The target was a putative N-(deoxy)ribosyltransferase-like protein from Pseudomonadota.

Target sequence: MKRIYVAGPMSGLPELNYPAFNAKTAELRAAGHHVENPAENDPPKCESWLGYMRLSVAQIATCDAIYLLPGWSKSKGACIEHQLAVGLGLEVITAQIQEYEASHG

Starting nanobody (VHH), numbered sequentially along the chain: QVQLVESGGALVQPGGSLRLSCAASGFLSYILYIRWYRQAPGKEREWVAAIFIPRNTATYEDSVKGRFTISRDDARNTVYLQMNSLKPEDTAVYYCAARLPFEDGDGGEGGGYDHWGQGTQVTVSS

Predicted starting complex, target first:
Amino acid sequence: MKRIYVAGPMSGLPELNYPAFNAKTAELRAAGHHVENPAENDPPKCESWLGYMRLSVAQIATCDAIYLLPGWSKSKGACIEHQLAVGLGLEVITAQIQEYEASHG
Amino acid sequence: QVQLVESGGALVQPGGSLRLSCAASGFLSYILYIRWYRQAPGKEREWVAAIFIPRNTATYEDSVKGRFTISRDDARNTVYLQMNSLKPEDTAVYYCAARLPFEDGDGGEGGGYDHWGQGTQVTVSS
Repeated sequence: MKRIYVAGPMSGLPELNYPAFNAKTAELRAAGHHVENPAENDPPKCESWLGYMRLSVAQIATCDAIYLLPGWSKSKGACIEHQLAVGLGLEVITAQIQEYEASHG
Repeated sequence: QVQLVESGGALVQPGGSLRLSCAASGFLSYILYIRWYRQAPGKEREWVAAIFIPRNTATYEDSVKGRFTISRDDARNTVYLQMNSLKPEDTAVYYCAARLPFEDGDGGEGGGYDHWGQGTQVTVSS
């Protein structure tokens, strides 16, 4: 069991890409993990990108791992979250890593 | 550029009901908020209700809570404001406004840009 933050692109996508965040969150919770899903946060009052980032930083600080959704490397926000997670020593998970572990497990 | 058109304003008796419509020219899924405001004669415009589109969650100003309800129809790209138990103090021009999302990496403090409709008159009078 881990405490996992879900990261990925949001702005510029329909519904801030919340369906992708929610789908992965449901999968991870069904596997027995605690999930910090930014799509479940109340929006910041400032309604700005920076406000969303500050909420994300606070959530990541409580986690053991970060899950990176497809497209994360093209998102400035997700890249910052990834760098923070690496600096804090969190486990980094992607779909590619999950597939590798499943095939060798 | 989103264009918004309000409709449904009318003259009603106290205790009556109305449903206002806010029709958007683009897809609702690319809008961050739809907010309802109202402005009574001689008063400042005040916020009434909002829906945060990505989570489909609605919030209401205290004086309308329990009486007004936001809903949406994505097929018509329209948000509705159902107004029940109307009172004379609800008399105003009602406006909807759309807040579009911020851009990724925008370090500014401000939110996105608001787009406003032209308003629809609601009059509650005996």

All structures and binding outcomes described here were computed rather than measured.

Trial 1 changed G to N at binder position 108, in CDR3, and left the ranking essentially unchanged. The glycine had grazed target L50, whereas the asparagine grazed target S48. Binder F102 and D104 also lost their contacts with target S11, at no evident cost. The starting design remained the current lead.

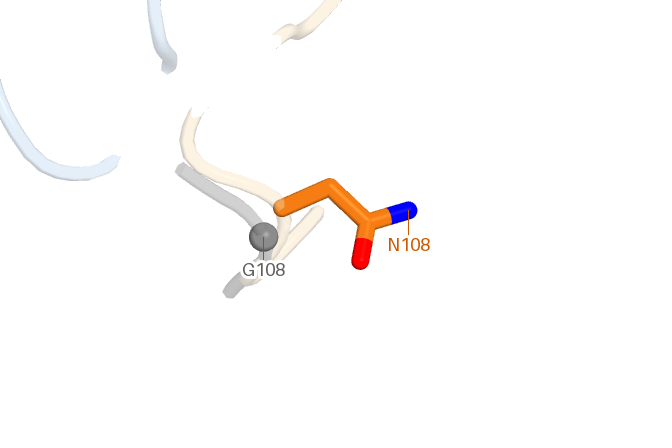
G to N at position 108, with the old residue gray and the new one orange; target residues, otherwise blue, were too distant to draw. Only one of the repeated predictions is pictured each time, with dashes for its possible hydrogen bonds; some don't hold up in repeat predictions, and the text doesn't count them.

In trial 2, L to V at position 32 of CDR1 gave a predicted loss. The leucine had rested against target L16, and the variant could not be placed reliably. Valine is one carbon shorter and may have failed to reach that hydrophobic partner.

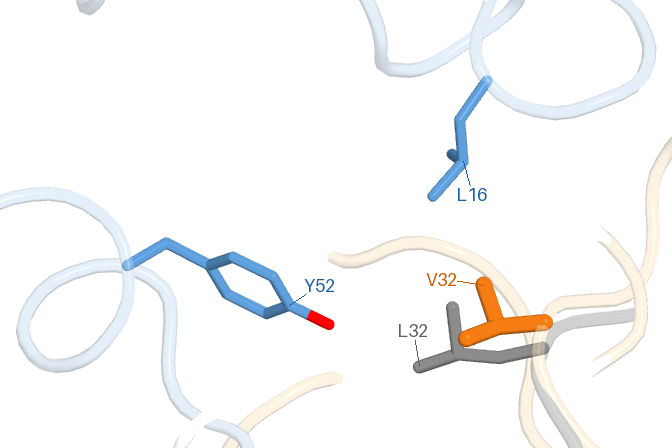
L to V at position 32, with target L16 and Y52.

Trial 3, S to R at position 29 of CDR1, ranked lower. The serine had sat against target P14, its backbone hydrogen-bonded to that of target E15. No dependable binding mode emerged with arginine, perhaps because this close approach of the two backbones left little room for a long side chain.

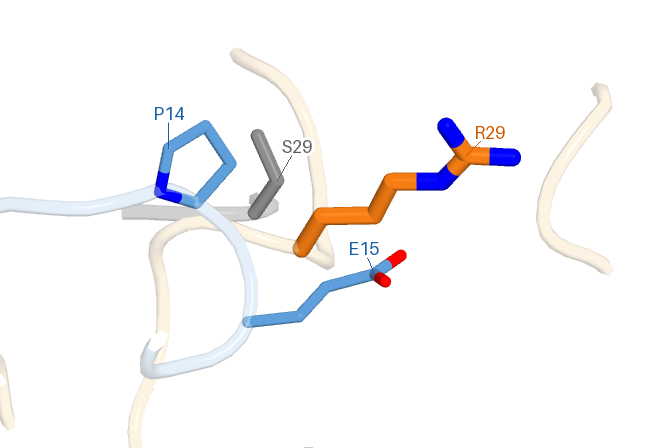
S to R at position 29, with target P14 and E15.

Trial 4 combined S to Y at position 29 with G to L at position 105, in CDR3, and ranked far worse. Binder S29 had lain against target P14 and E15, and G105 had skimmed target W49 and K76. With both small residues enlarged, the nanobody's placement became uncertain. Crowding at either site could have been responsible.

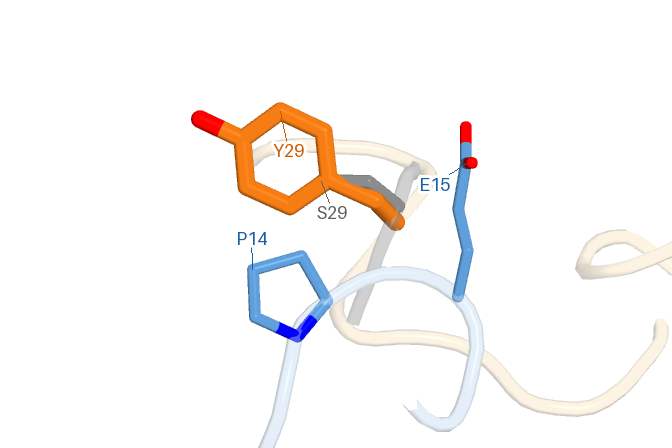
S to Y at position 29, superposed on the earlier design's pose, with target P14 and E15.

Trial 5 introduced G to T at position 107 of CDR3 and produced a predicted gain. Both residues made only glancing contact with the helical target residues W49 and L50, so the contacts did not explain the improvement. Threonine may have restricted a flexible, glycine-rich loop. This variant became the current lead.

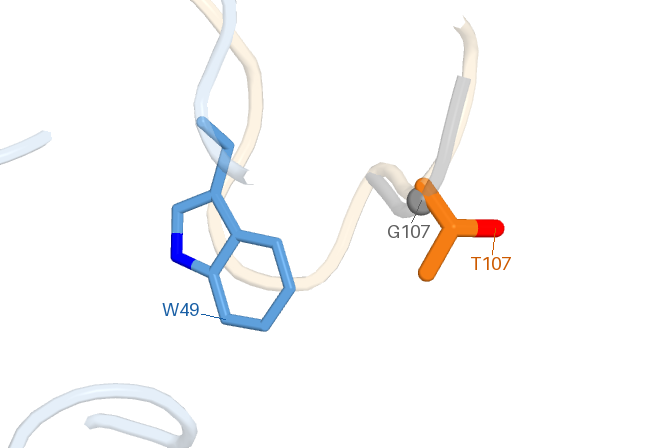
G to T at position 107, with target W49.

The CDR3 replacements of trial 6, D to S at position 106 and G to E at position 110, were predicted to destabilize the complex. S106 retained faint contact with target W49 and L50, but E110 found no consistent partner where glycine had brushed target C46. Binder F102 also lost its packing against target L16, and binder D104 its backbone hydrogen bond to target S11. A carboxylate in the vicinity of target E47 may have been unfavorable, although neither replacement was tested alone.

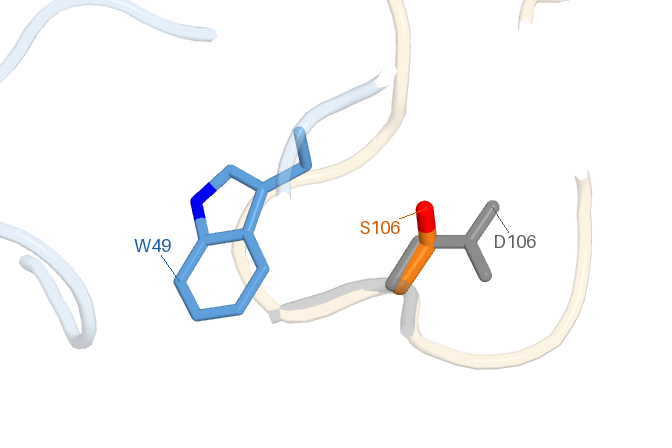
D to S at position 106, with target W49.

In trial 7, G to F at position 105 caused a large predicted loss. The glycine had lightly contacted target W49 and K76, and the variant had no well-defined docking geometry. Neighboring binder D104 had hydrogen-bonded to target W49 and to the backbone of K76 and G77, so an aromatic ring here plausibly obstructed that arrangement. The leucine variant in trial 4 was consistent with this interpretation.

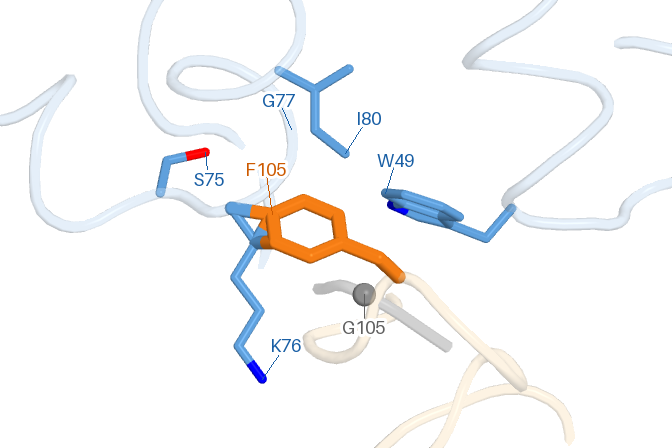
G to F at position 105, with target W49, S75, K76, G77 and I80.

Trial 8 paired Y to R at position 33 of CDR1 with E to P at position 109 of CDR3, and ranked higher. Where tyrosine had simply leaned on target E47, arginine formed a salt bridge, joining binder R35 and R99 around that carboxylate. Position 109 exchanged marginal contacts with target L50 and R54 for one with S48. Better charge pairing and a stiffer, less acidic CDR3 were both plausible causes and could not be separated. Both replacements were carried forward.

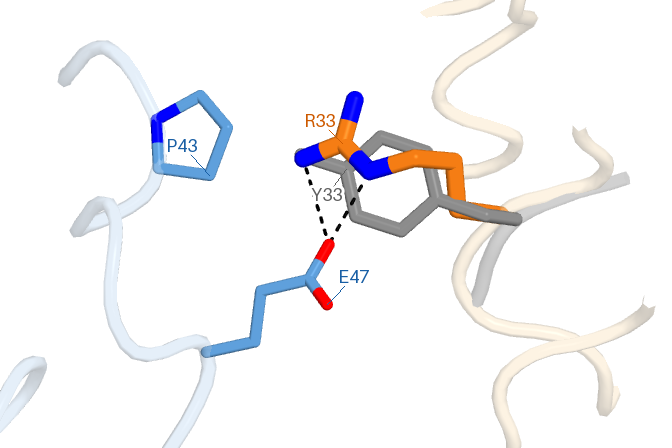
Y to R at position 33, with target P43 and E47.

Trial 9, R to Q at position 99 of CDR3, was predicted to destabilize the complex severely. The arginine had formed a salt bridge with target E47, and without it no reliable complex was obtained. Glutamine can donate hydrogen bonds but is shorter and neutral. Binder R33 and R35 apparently could not compensate for the missing charge or reach.

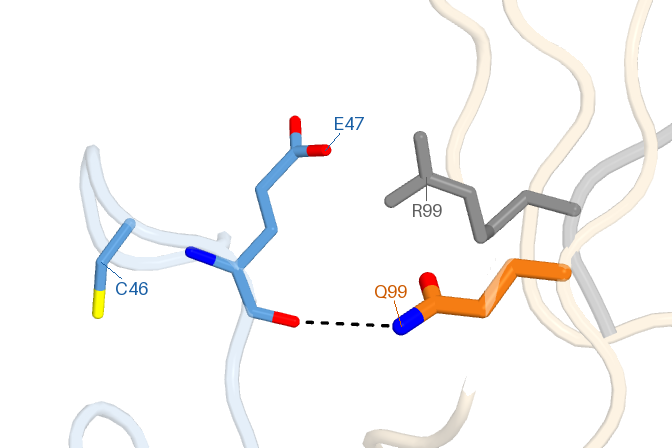
R to Q at position 99, with target C46 and E47.

Trial 10 changed E to F at position 103 and G to F at position 110, both in CDR3, and ranked far lower. E103 had made slight contact with target S11 and W49, and G110 with target C46 and S48. The variant's binding mode was unresolved. Either ring may have fitted poorly, but such sparse contacts did not account for the size of the loss.

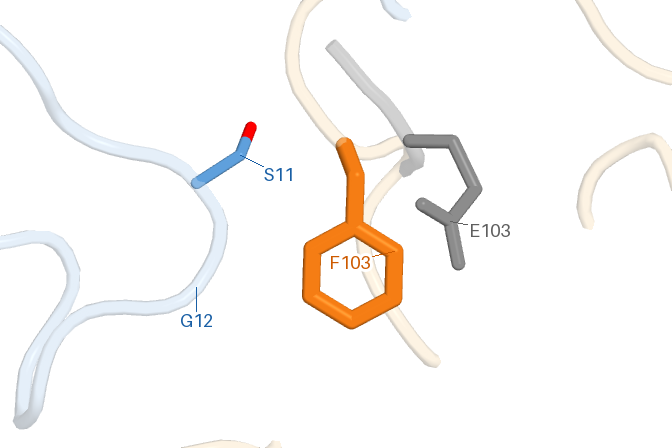
E to F at position 103, with target S11 and G12.

In trial 11, D to F at position 106 together with G to R at position 111, also in CDR3, ranked worse. F106 still grazed target W49 but no longer L50. G111 had made a main-chain hydrogen bond with the backbone of target C46, whereas R111 had no persistent contact. Binder R55 gained a hydrogen bond to the backbone of target E40. Loss of the C46 bond may have outweighed this, though F106 could also have contributed.

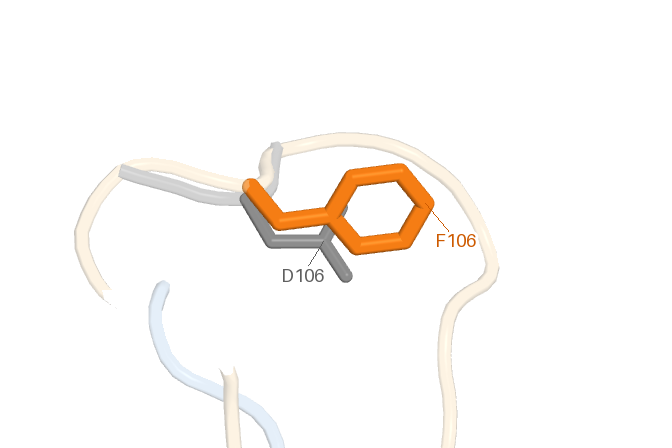
D to F at position 106, with no target residue near enough to draw.

Trial 12 made the replacement Y to N at position 30 of CDR1, with a large predicted loss. The tyrosine had packed against target P14, which asparagine scarcely reached. Binder F102 and D104 lost their contacts with target S11, and binder D74 no longer lay near the like-charged target E15. Because the same S11 contacts had been dispensable in trial 1, the missing aromatic surface against proline was the likelier cause.

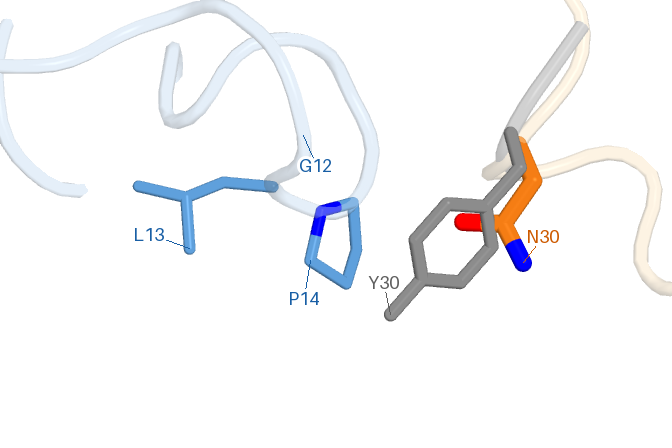
Y to N at position 30, with target G12, L13 and P14.

Trial 13 combined Y to L at position 30 with R to H at position 99 and ranked far below the current lead. It removed both the ring against target P14 and an arginine paired with target E47, leaving the binder's orientation uncertain. Histidine is shorter than arginine and mostly uncharged at neutral pH. Given the sensitivity of position 99, the effect of leucine could not be judged separately.

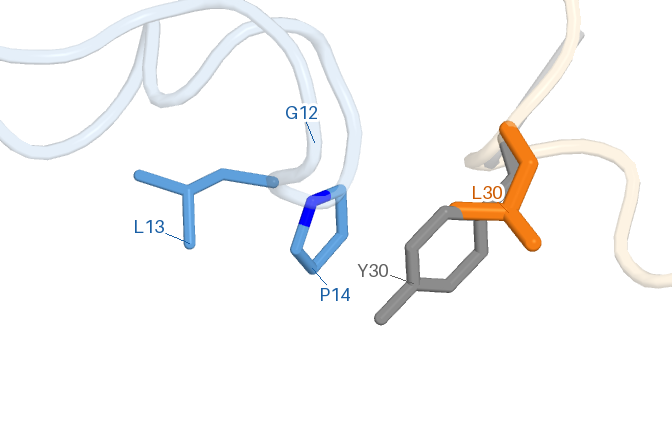
Y to L at position 30, superposed on the earlier design's pose, with target G12, L13 and P14.

In trial 14, Y to I at position 30 and G to I at position 110 were predicted to destabilize the complex strongly. Y30 had rested on target P14 and G110 had brushed target C46 and S48, but the variant gave no trustworthy arrangement for comparison. A branched aliphatic side chain may have suited either site poorly.

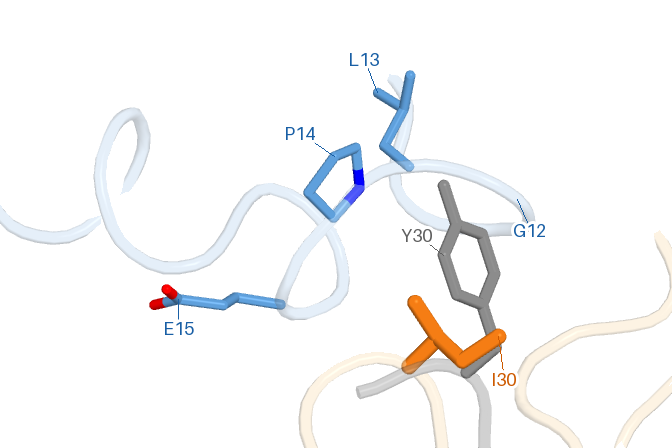
Y to I at position 30, with target G12, L13, P14 and E15.

Trial 15, R to Q at position 99 with G to D at position 111, ranked far worse. The original residues had supplied a salt bridge to target E47 and a backbone hydrogen bond to target C46, respectively, and the variant could not be positioned with confidence. Glutamine alone had caused a large predicted loss in trial 9, so little could be inferred about the aspartate.

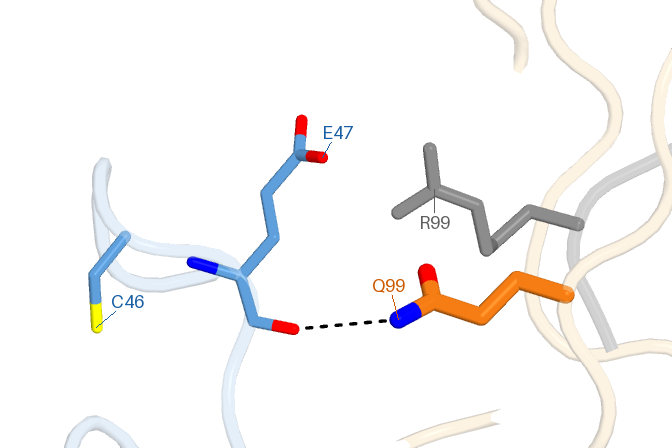
R to Q at position 99, shown beside target C46 and E47.

Trial 16 tested G to I at position 110 alone and gave a large predicted loss. The glycine's light contacts with target C46 and S48 disappeared, and isoleucine made no lasting ones. This replacement could therefore have accounted for trial 14 by itself. So small a change in contacts suggested an indirect cause, perhaps a loop conformation poorly suited to a β-branched residue.

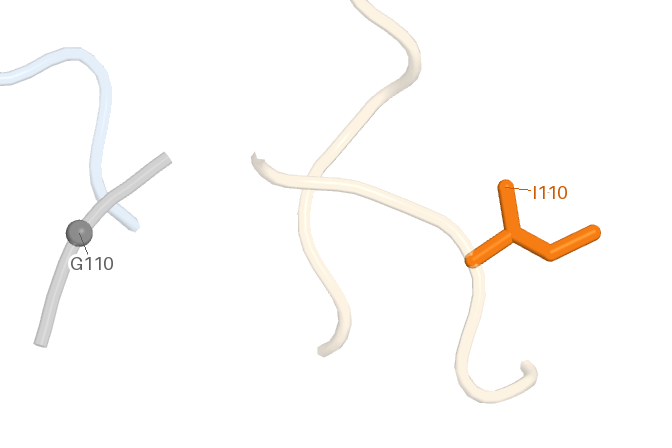
G to I at position 110, with the earlier binder superposed on the new pose and no target residue near enough to draw.

Trial 17 combined G to S at position 108 with G to R at position 110 and was predicted to stabilize the complex. S108 lightly touched target S48 and L50, where glycine had lacked a regular partner. R110 kept the faint contacts with target C46 and S48, and binder L32 gained packing against target E47. Position 110 thus did not strictly require glycine. A flexible, positive side chain may have suited the acidic target loop, but R110 formed no salt bridge and its effect was not separated from that of S108. Both replacements were retained.

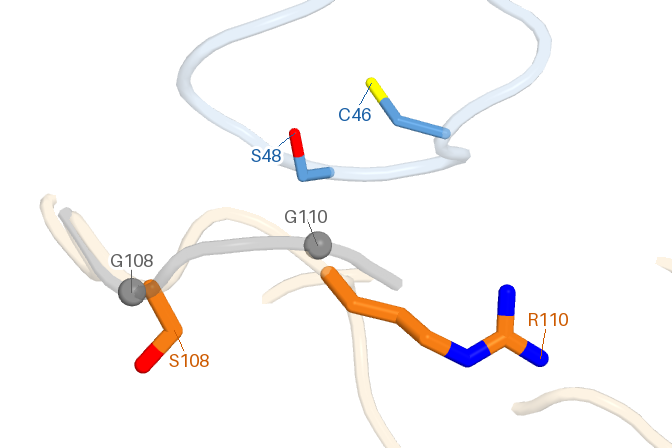
G to R at position 110 and G to S at position 108, with target C46 and S48.

The trial 17 variant, carrying R33, T107, S108, P109 and R110, was the best overall. It ranked far better than the starting design, and its interface was predicted with moderate confidence.

Final sequence: QVQLVESGGALVQPGGSLRLSCAASGFLSYILRIRWYRQAPGKEREWVAAIFIPRNTATYEDSVKGRFTISRDDARNTVYLQMNSLKPEDTAVYYCAARLPFEDGDTSPRGGYDHWGQGTQVTVSS

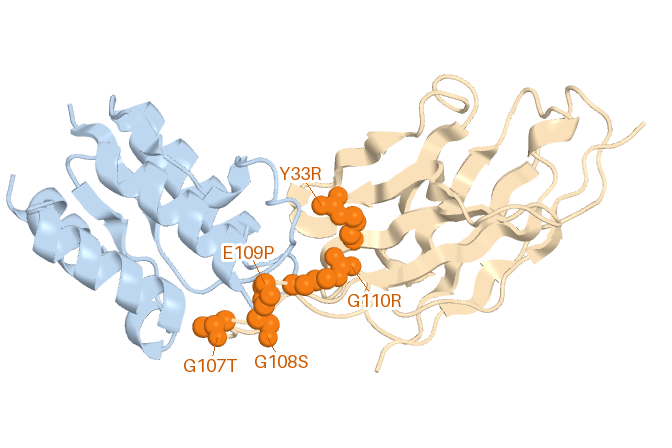
The final complex, with the target pale blue, the binder pale orange and side chains that differ from the start as orange spheres.

Overall, the predictions favored binder arginines at positions 33, 35 and 99 around target E47. Along the target loop from L13 to L16, they favored a small residue at binder position 29, tyrosine at 30 and leucine rather than valine at 32. Several unvaried positions also carried the modelled interface. In CDR2, F52 and P54 offered nonpolar surfaces to target P43 and L16, respectively, and R55 paired with target D42, while framework R72 paired with target E15. In CDR3, aromatic F102 lay against target L16, W49 and Y52, and acidic D104 hydrogen-bonded to target W49 and the backbone of K76 and G77.

Further along CDR3, the preferred design kept glycine at 105 and 111, with T107 against target L50 and the P109 backbone hydrogen-bonded to target S48. The predictions argued against bulk at binder positions 29 and 105, removal of the ring at 30 or the charge at 99, and isoleucine at 110. Glutamate and phenylalanine at 110 and charged residues at 111 also appeared unfavorable, but were tested only alongside other replacements.